# Antibody substitutions against a cyanobacterial helix-turn-helix protein

The target is a helix-turn-helix (HTH) containing protein from Cyanophyceae.

Target sequence: MMKTSKPQQTQATVLKQIRETLSLTQFEFAAKTGISLSTIQRAESGQREPNLSYEQWKKFTSIARQAGFDPEKLPDRLSEKVAI

Starting antibody Fv, numbered sequentially along each chain: VH: EVQLVQSGAEVKKPGSSVKVSCKASGGTISNYAINWVRQAPGQGLEWMGGILPIYGRINYAQKFQGRVTITADESTSTAYMELSSLRSEDTAVYFCARGESLSITEWDIWGQGTMVTVSS VL: QSVLTQPPSASGTPGLRVTISCSGSSSNIGLFIVNWYQHLPGTAPKLLIHSNNKRPSGVPDRFSGSKSGTSASLAISGLQSEDEADYYCAAYDINSRGVVFGGGTKLTVL

Structure prediction before any mutation:
């Protein structure tokens, strides 16, 4: 019988955390960042790290800052799940 | 350039409601997050909630959930904050504020403030 | 109690430097940008520092901000009498799911 671990904190990818902090749907976030909807969906599920163009990175960084996130404190991968 | 102009001071009785308006002069509110902050006498600043009008998205501070209603009328470029079941501790100056576009924390444009006094 | 902790008061001498601290946690300052607001009673708050250490247009360069770990600091050099005001740090807090302010620091210039 496996010993149960202590309750795990809610986890979400940093991309999802940024989007939900702004209260945007995935479609609205795609429009603001220029990242395709399918890429956002895969990144938020943790299935795929998005490969962003320079222009997409600039827009994403601006959006992250507008959501209050410090861009220098984001994890190295956007599809990474973090405990918040 | 863009100014946020709020409705005038109000005196209210406990148990009633107040609705404060915040009109953008010289611009629009549609693409901007509009936030509400209050300051009770002798107290600090307290965030109440905000709205992003173009998407109809609203976020309320947990403390005010159930008593505060934030709305926007894009056709008049006006946001509203309504606080119900007023108590004496709701006596405060109420501010609206915004920054660039979606910004939820960096607010460089503020309304002049609306004094709401709750007394019996 | 405020989620972000500031000293309730501070004082400084004209021409000298004063600092105002803001202590938070990993759920706010550690992950999110810090903003500072100056508030003169009877007026609207004024954005003094944004994005940890950036000054909006019109804010004198004697005002500076910094962030280290879960703490932030506002520094005012060349202190002037008109700097007498209340100062608030602010950040998003993921646990509160909203903006939190420090309790404010009343700065007196002696």
């Amino acid at each position: 019988m496996m010993k149960t671990s202590k309750p795990q904190q809610t986890q979400a990818t940093v991309l999802k955390q940024i989007r939900e902090t702004l209260s945007l749907t995935q479609f609205e976030f795609a429009a603001k960042t220029g990242i395709s909807l399918s890429t956002i969906q895969r990144a938020e599920s943790g299935q795929r790290e998005p490969n962003l163009s320079y222009e997409q990175w600039k827009k994403f960084t601006s959006i992250a800052r507008q959501a209050g996130f410090d861009p220098e404190k984001l994890p190295d991968r956007l599809s990474e799940k973090v405990a918040i | 350039e863009v100014q946020l102009v709020q409705s005038g001071a109000e005196v209210k009785k406990p148990g009633s409601s107040v609705k404060v308006s915040c009109k953008a002069s010289g611009g629009t509110i549609s693409n901007y997050a509009i936030n509400w902050v209050r300051q009770a006498p002798g107290q600090g600043l307290e965030w109440m909630g905000g709205i992003l009008p173009i998407y109809g998205r609203i976020n309320y501070a947990q403390k005010f959930q159930g008593r505060v209603t934030i709305t926007a009328d894009e056709s008049t470029s006006t946001a509203y904050m309504e606080l119900s079941s007023l108590r004496s501790e709701d006596t405060a100056v109420y501010f609206c504020a915004r920054g660039e576009s979606l910004s939820i924390t960096e607010w460089d444009i503020w309304g002049q403030g609306t004094m709401v006094t709750v007394s019996s | 109690q405020s989620v972000l902790t500031q000293p309730p008061s501070a004082s400084g001498t004209p021409g000298l430097r004063v600092t105002i601290s803001c202590s938070g946690s990993s759920s706010n300052i550690g992950l999110f940008i810090v903003n500072w607001y100056q508030h003169l009673p009877g007026t609207a708050p004024k954005l003094l520092i944004h994005s940890n250490n950036k000054r909006p247009s019109g804010v004198p360069d004697r005002f500076s901000g910094s962030k280290s770990g879960t703490s932030a600091s506002l520094a005012i050099s060349g202190l002037q009498s008109e700097d007498e005001a209340d100062y608030y740090c602010a950040a998003y807090d993921i646990n509160s799911r909203g903006v939190v302010f420090g309790g404010g620091t009343k700065l007196t210039v002696l």

All structures and binding changes here are computational predictions, not measurements.

## 1. Light-chain F32M

F32, in CDR-L1, packs against target loop residues G68 and F69. With F32M engineered into the antibody, the target is predicted to find it a tighter partner. Methionine keeps both contacts, and light-chain I94 now reaches target F69. A flexible chain may fit this loop better than a rigid ring. This design becomes the parent sequence.

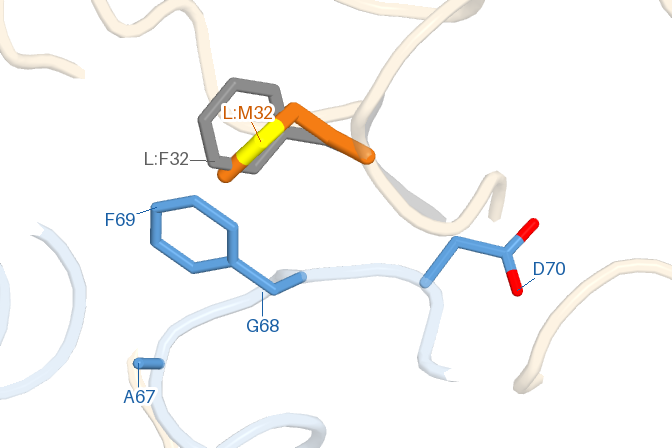
Light-chain F32M beside target G68 and F69, with the old side chain gray, the new one orange and target residues blue. Dashes in these pictures mark polar contacts in a single prediction; the text counts only contacts that most of the models share.

## 2. Heavy-chain L102I

L102, in CDR-H3, touches target L22, K32 and Q66, and its backbone hydrogen-bonds to Q66. After L102I, the modelled interface is plausibly as stable as before. Isoleucine reproduces these contacts, suggesting that either branching pattern fits. The parent sequence is unchanged.

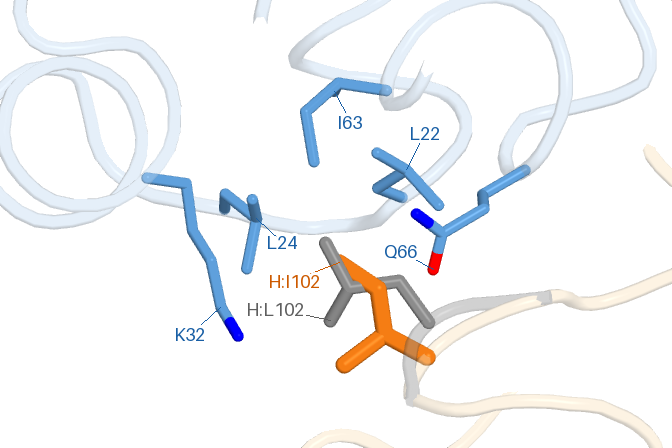
Heavy-chain L102I with target L22, K32 and Q66.

## 3. Heavy-chain I104P

I104, in CDR-H3, rests on target A67 and forms a backbone-to-backbone hydrogen bond with target Q66. I104P is likely a setback for predicted binding. Proline still touches A67, but the bond disappears, the antibody shifts, and heavy-chain L102 loses its own bond to Q66. Proline has no amide hydrogen and restricts the backbone, which probably disrupts this pairing. I104 stays.

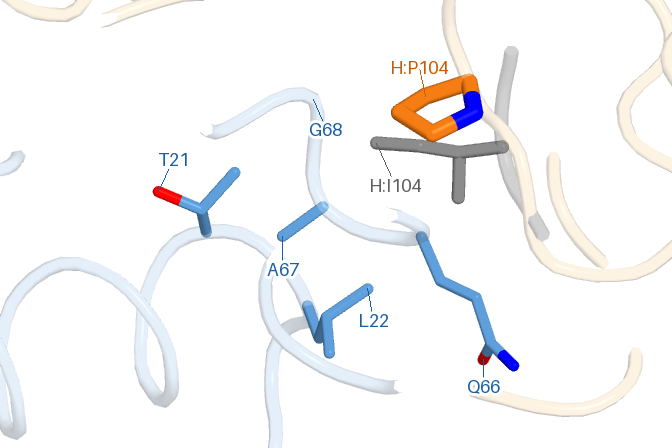
Heavy-chain I104P with target Q66 and A67.

## 4. Light-chain Y92H

Y92, in CDR-L3, lies against T21 on a target helix. Against the target, Y92H makes for an essentially unchanged binder in the model. The smaller histidine ring also covers T21, so the tyrosine hydroxyl appears dispensable. The substitution is not kept.

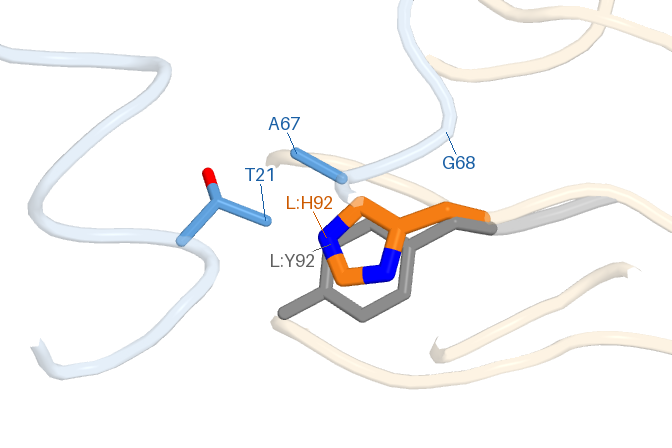
Light-chain Y92H with target T21 and A67.

## 5. Light-chain L31M

L31, in CDR-L1, hydrogen-bonds through its backbone to the backbone of target D70. Given L31M, the target is expected to find the antibody much the same partner. Methionine retains the bond and adds packing on target F69 and I84, so extra contacts need not bring a predicted gain. The parent sequence keeps L31.

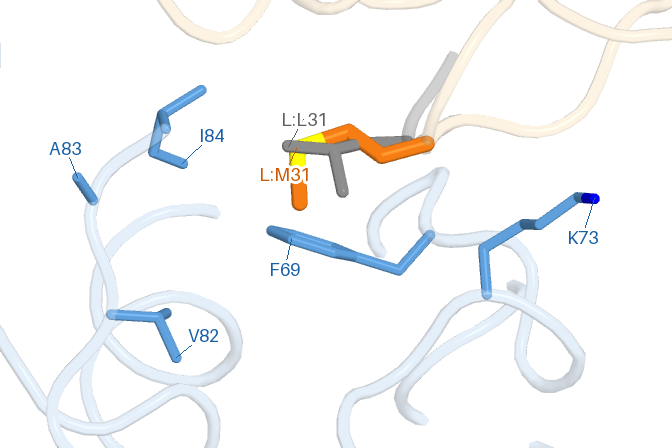
Light-chain L31M with target F69, V82 and I84.

## 6. Light-chain Y92L

Y92 again starts with its ring on target T21. The computed interface after Y92L is plausibly about as stable as before. Leucine only grazes target T21 and A67, which suggests that the tyrosine contact contributes little. Y92L is not carried forward.

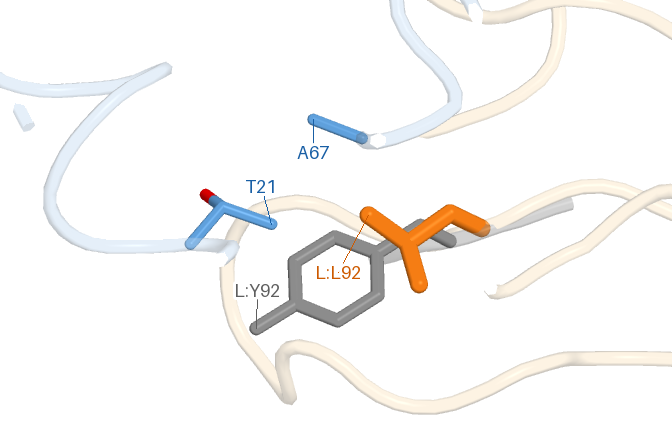
Light-chain Y92L with target T21 and A67.

## 7. Light-chain I33K

I33, in CDR-L1, packs along target G68, F69 and D70, with a backbone-to-backbone hydrogen bond to G68. I33K is likely a major setback for predicted affinity. Lysine keeps that bond and adds one to the target R65 backbone, but loses F69 and forms no salt bridge with D70. The antibody shifts, separating heavy-chain R57 from target E28. A charge is probably costly where nonpolar packing is needed. I33 stays.

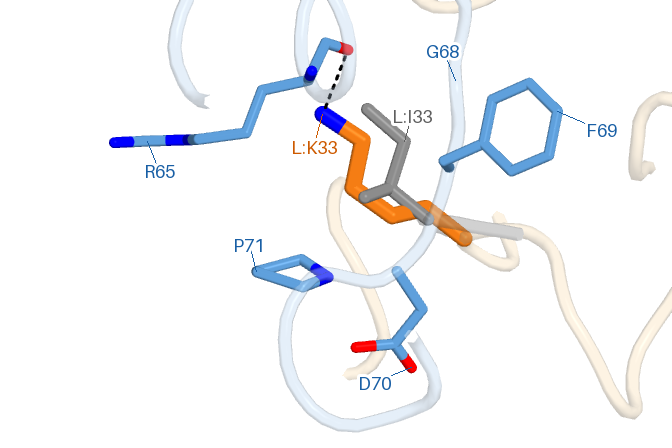
Light-chain I33K with target R65, G68, F69 and D70.

## 8. Light-chain Y92W

The parent sequence still has Y92 against target T21. Y92W makes for a better predicted binder. Tryptophan stays on T21 while the antibody repositions: heavy-chain Y55 gains packing on target L22 and a hydrogen bond to target Q66. Heavy-chain R57 trades its bonds to target S23 and E28 for one to the T21 backbone. Since the smaller residues made little difference, the larger ring may act by favoring this arrangement. The design becomes the parent sequence.

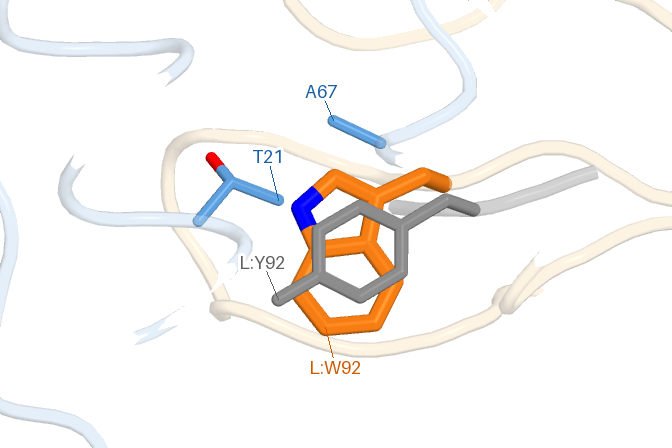
Light-chain Y92W with target T21 and A67.

## 9. Light-chain I94T

I94, in CDR-L3, contacts target F69 and I84. If I94T is introduced, the target is predicted to find the antibody a looser partner. Threonine touches I84 but not F69, and a shift pulls heavy-chain Y55 from target L22, K32 and Q66. A new salt bridge between heavy-chain E100 and target R65 does not compensate. Threonine is probably too short and polar for this hydrophobic patch, and is not kept.

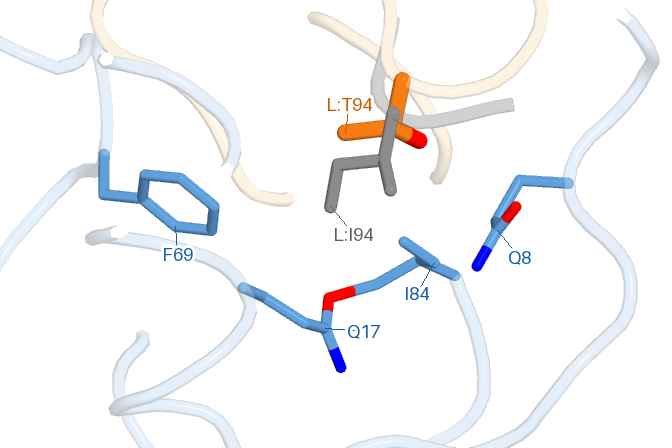
Light-chain I94T with target F69 and I84.

## 10. Light-chain L31K

L31 now touches target V82 while keeping its backbone bond to target D70. After L31K, the modelled interface is plausibly less stable. The bond survives, but the V82 contact is lost, as are those of heavy-chain Y55 with target L22 and Q66. Given the earlier tolerance of methionine, the charge is the likelier problem. The parent sequence is unchanged.

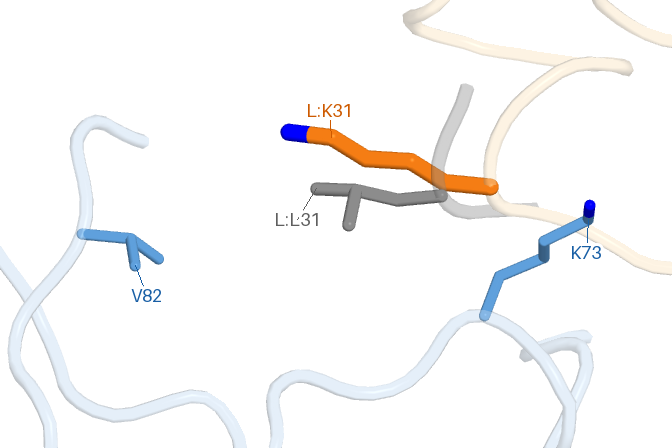
Light-chain L31K with target K73 and V82.

## 11. Heavy-chain I104T

I104 now packs on target L22 as well as A67, and pairs with the target Q66 backbone. I104T is likely a setback in computed binding. Threonine only brushes Q66, A67 and G68, the backbone pairing is lost, and the antibody moves. Threonine retains the branching of isoleucine, so the missing nonpolar bulk probably matters. I104 is retained.

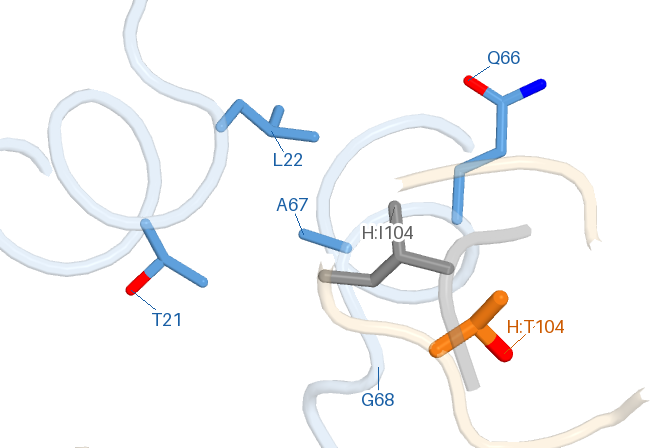
Heavy-chain I104T with target L22, Q66 and A67.

## 12. Heavy-chain Y55K

Y55, in CDR-H2, lies against target L22, L24 and K32. It hydrogen-bonds to target Q66 and, through its backbone, to target K3. Y55K makes for a worse binder in the prediction. Lysine instead bonds to the target S23 backbone and forms a salt bridge with target E28. These exposed polar contacts apparently cannot replace a ring that covers the leucines. Y55 stays.

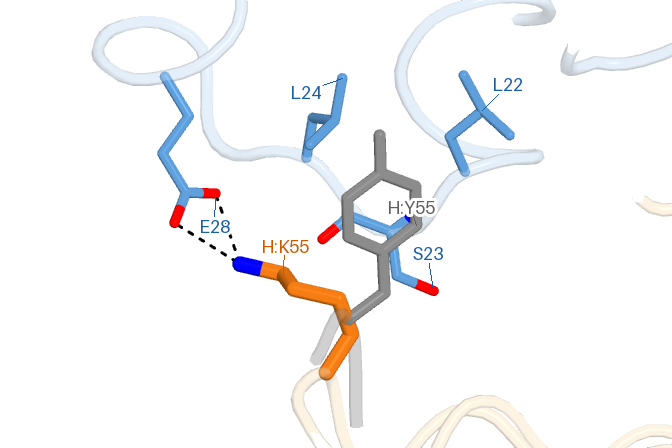
Heavy-chain Y55K with target L22, S23, L24 and E28, the old binder overlaid on the new pose.

## 13. Heavy-chain S103V

S103, in CDR-H3, makes only marginal contact with target Q66. With S103V, the target is expected to find the antibody a far looser partner. Valine packs on target T21 and A67, but the antibody shifts and heavy-chain Y55 leaves target L22, L24 and K32. The branched side chain may act as a wedge or alter the loop's shape. It is not carried forward.

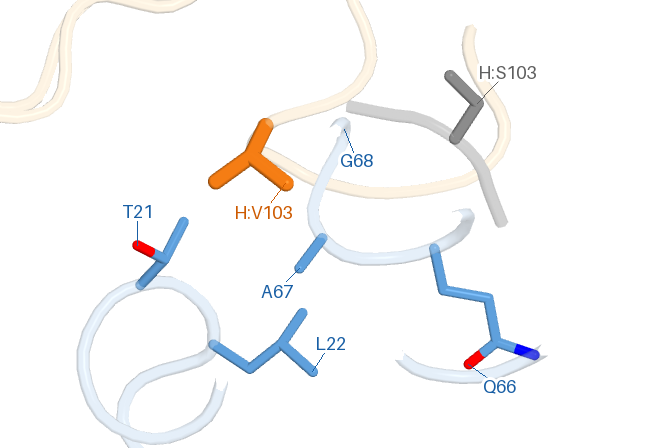
Heavy-chain S103V with target T21, Q66 and A67, the old binder overlaid on the new pose.

## 14. Light-chain M32Y

M32 sits against target G68 and F69. The predicted interface after M32Y is plausibly less stable. Tyrosine touches the same residues, but the antibody shifts and heavy-chain Y55 loses target L22 and Q66. Both aromatic residues tried here trail methionine, consistent with a preference for a slimmer, flexible chain. The parent sequence keeps M32.

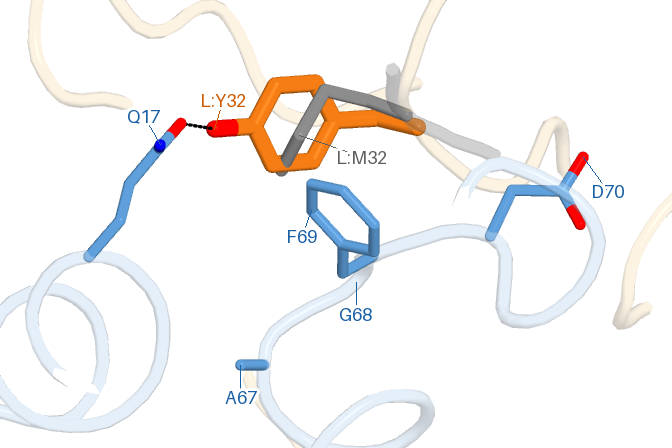
Light-chain M32Y with target G68 and F69.

## 15. Light-chain I33L

I33 now contacts target R65, G68, F69 and D70, and retains its backbone bond to G68. I33L is likely an improvement in predicted affinity. Leucine makes the same contacts, so they do not explain the gain. Moving the branch away from the backbone may ease the fit while keeping the site nonpolar. This design becomes the parent sequence.

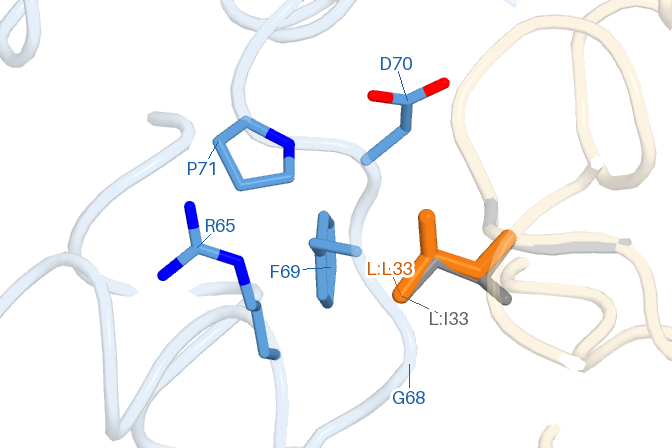
Light-chain I33L with target R65, G68, F69 and D70.

## 16. Heavy-chain R57T

R57, in CDR-H2, packs on target L22 and S23 and hydrogen-bonds to the target T21 backbone. Against the target, R57T makes for a practically unchanged modelled binder. Threonine keeps the packing and bonds to the L22 backbone, while heavy-chain N59 takes over the bond to T21. Positive charge therefore seems unnecessary here. The parent sequence retains R57.

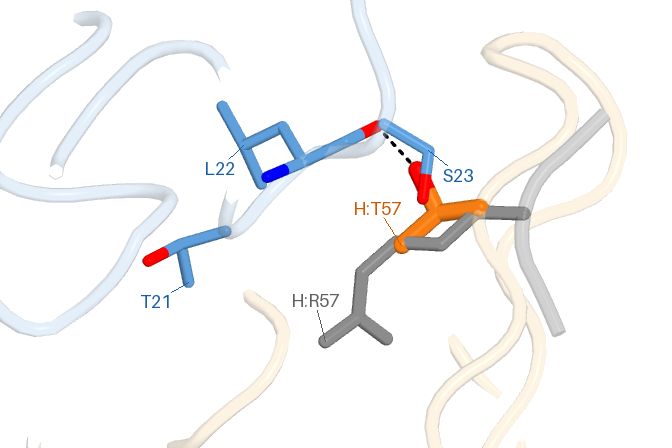
Heavy-chain R57T with target T21, L22 and S23.

## 17. Heavy-chain I104S

I104 still packs on target L22 and A67 and pairs with the target Q66 backbone. If I104S is introduced, the target is predicted to find the antibody a looser partner. Serine scarcely reaches Q66 or A67, and the antibody shifts. As with proline and threonine, the backbone bond is lost, suggesting that isoleucine's packing holds the loop in place. I104 stays.

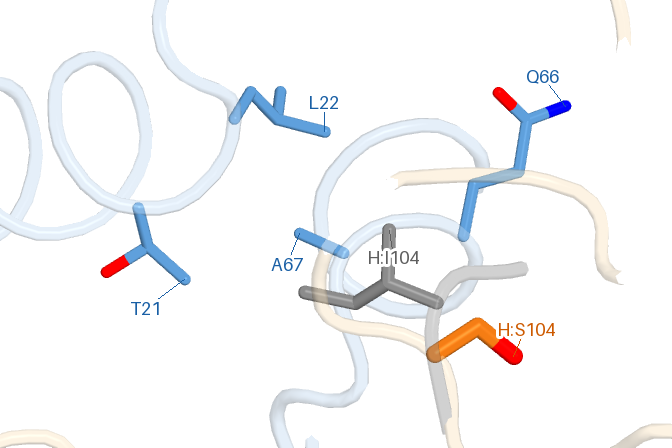
Heavy-chain I104S with target L22, Q66 and A67.

## 18. Light-chain I94T

I94 contacts target F69 and I84, and the substitution is now repeated in a parent sequence carrying light-chain L33. The computed interface after I94T is plausibly much less stable. Threonine again loses F69, and heavy-chain Y55 again loses target L22, K32 and Q66. This supports a need for nonpolar bulk, although the contacts do not explain the larger penalty. I94 is retained.

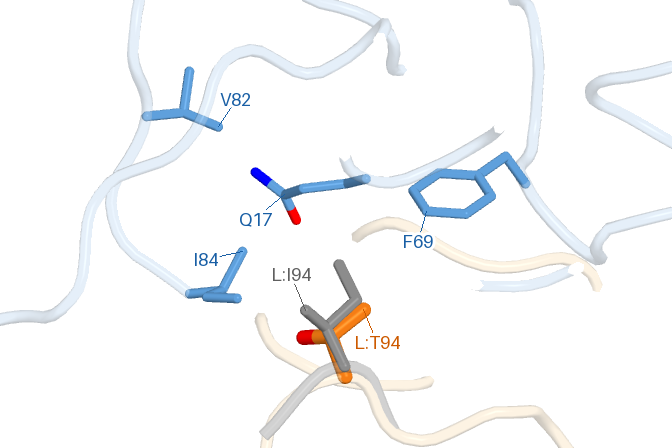
Light-chain I94T with target F69, V82 and I84.

## The final design and what the predictions favor

The best design carries light-chain F32M, Y92W and I33L. It is predicted to bind far better than the starting antibody, with a confidently modelled interface.

Final sequence: VH: EVQLVQSGAEVKKPGSSVKVSCKASGGTISNYAINWVRQAPGQGLEWMGGILPIYGRINYAQKFQGRVTITADESTSTAYMELSSLRSEDTAVYFCARGESLSITEWDIWGQGTMVTVSS VL: QSVLTQPPSASGTPGLRVTISCSGSSSNIGLMLVNWYQHLPGTAPKLLIHSNNKRPSGVPDRFSGSKSGTSASLAISGLQSEDEADYYCAAWDINSRGVVFGGGTKLTVL

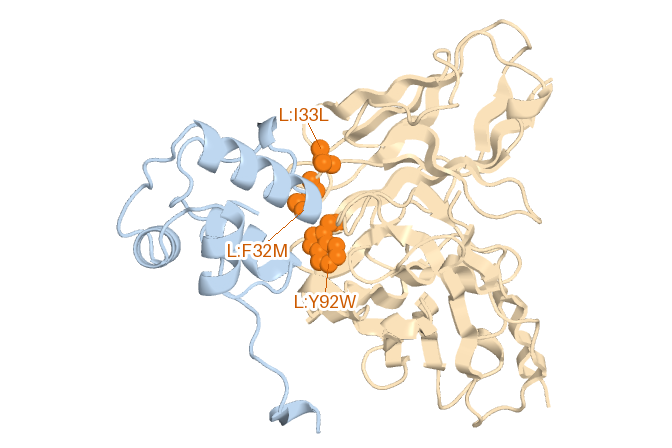
The final complex, with the target pale blue, the binder pale orange and side chains that differ from the start as orange spheres.

The predictions favor nonpolar side chains around backbone hydrogen bonds to target Q66, G68 and D70. Along the target G68–D70 loop, the light chain does best with flexible methionine at 32, leucine at 33 and an uncharged, nonpolar residue at 31. Light-chain I94 spans target F69 and I84, and the large ring of light-chain W92 suits target T21. Light-chain N52 and K67 supply polar partners for target D70, though neither was varied.

On the heavy chain, the predictions favor Y55 over target L22 and L24, bonded to Q66, and I104 against target L22 and A67. Small serine is preferred to valine at heavy-chain 103, while 102 accepts isoleucine and 57 accepts threonine.

The substitutions to avoid are lysine at light-chain 31 or 33 or heavy-chain 55, aromatic rings at light-chain 32, proline at heavy-chain 104, and small polar residues there or at light-chain 94. New salt bridges do not make up for lost nonpolar packing in these models.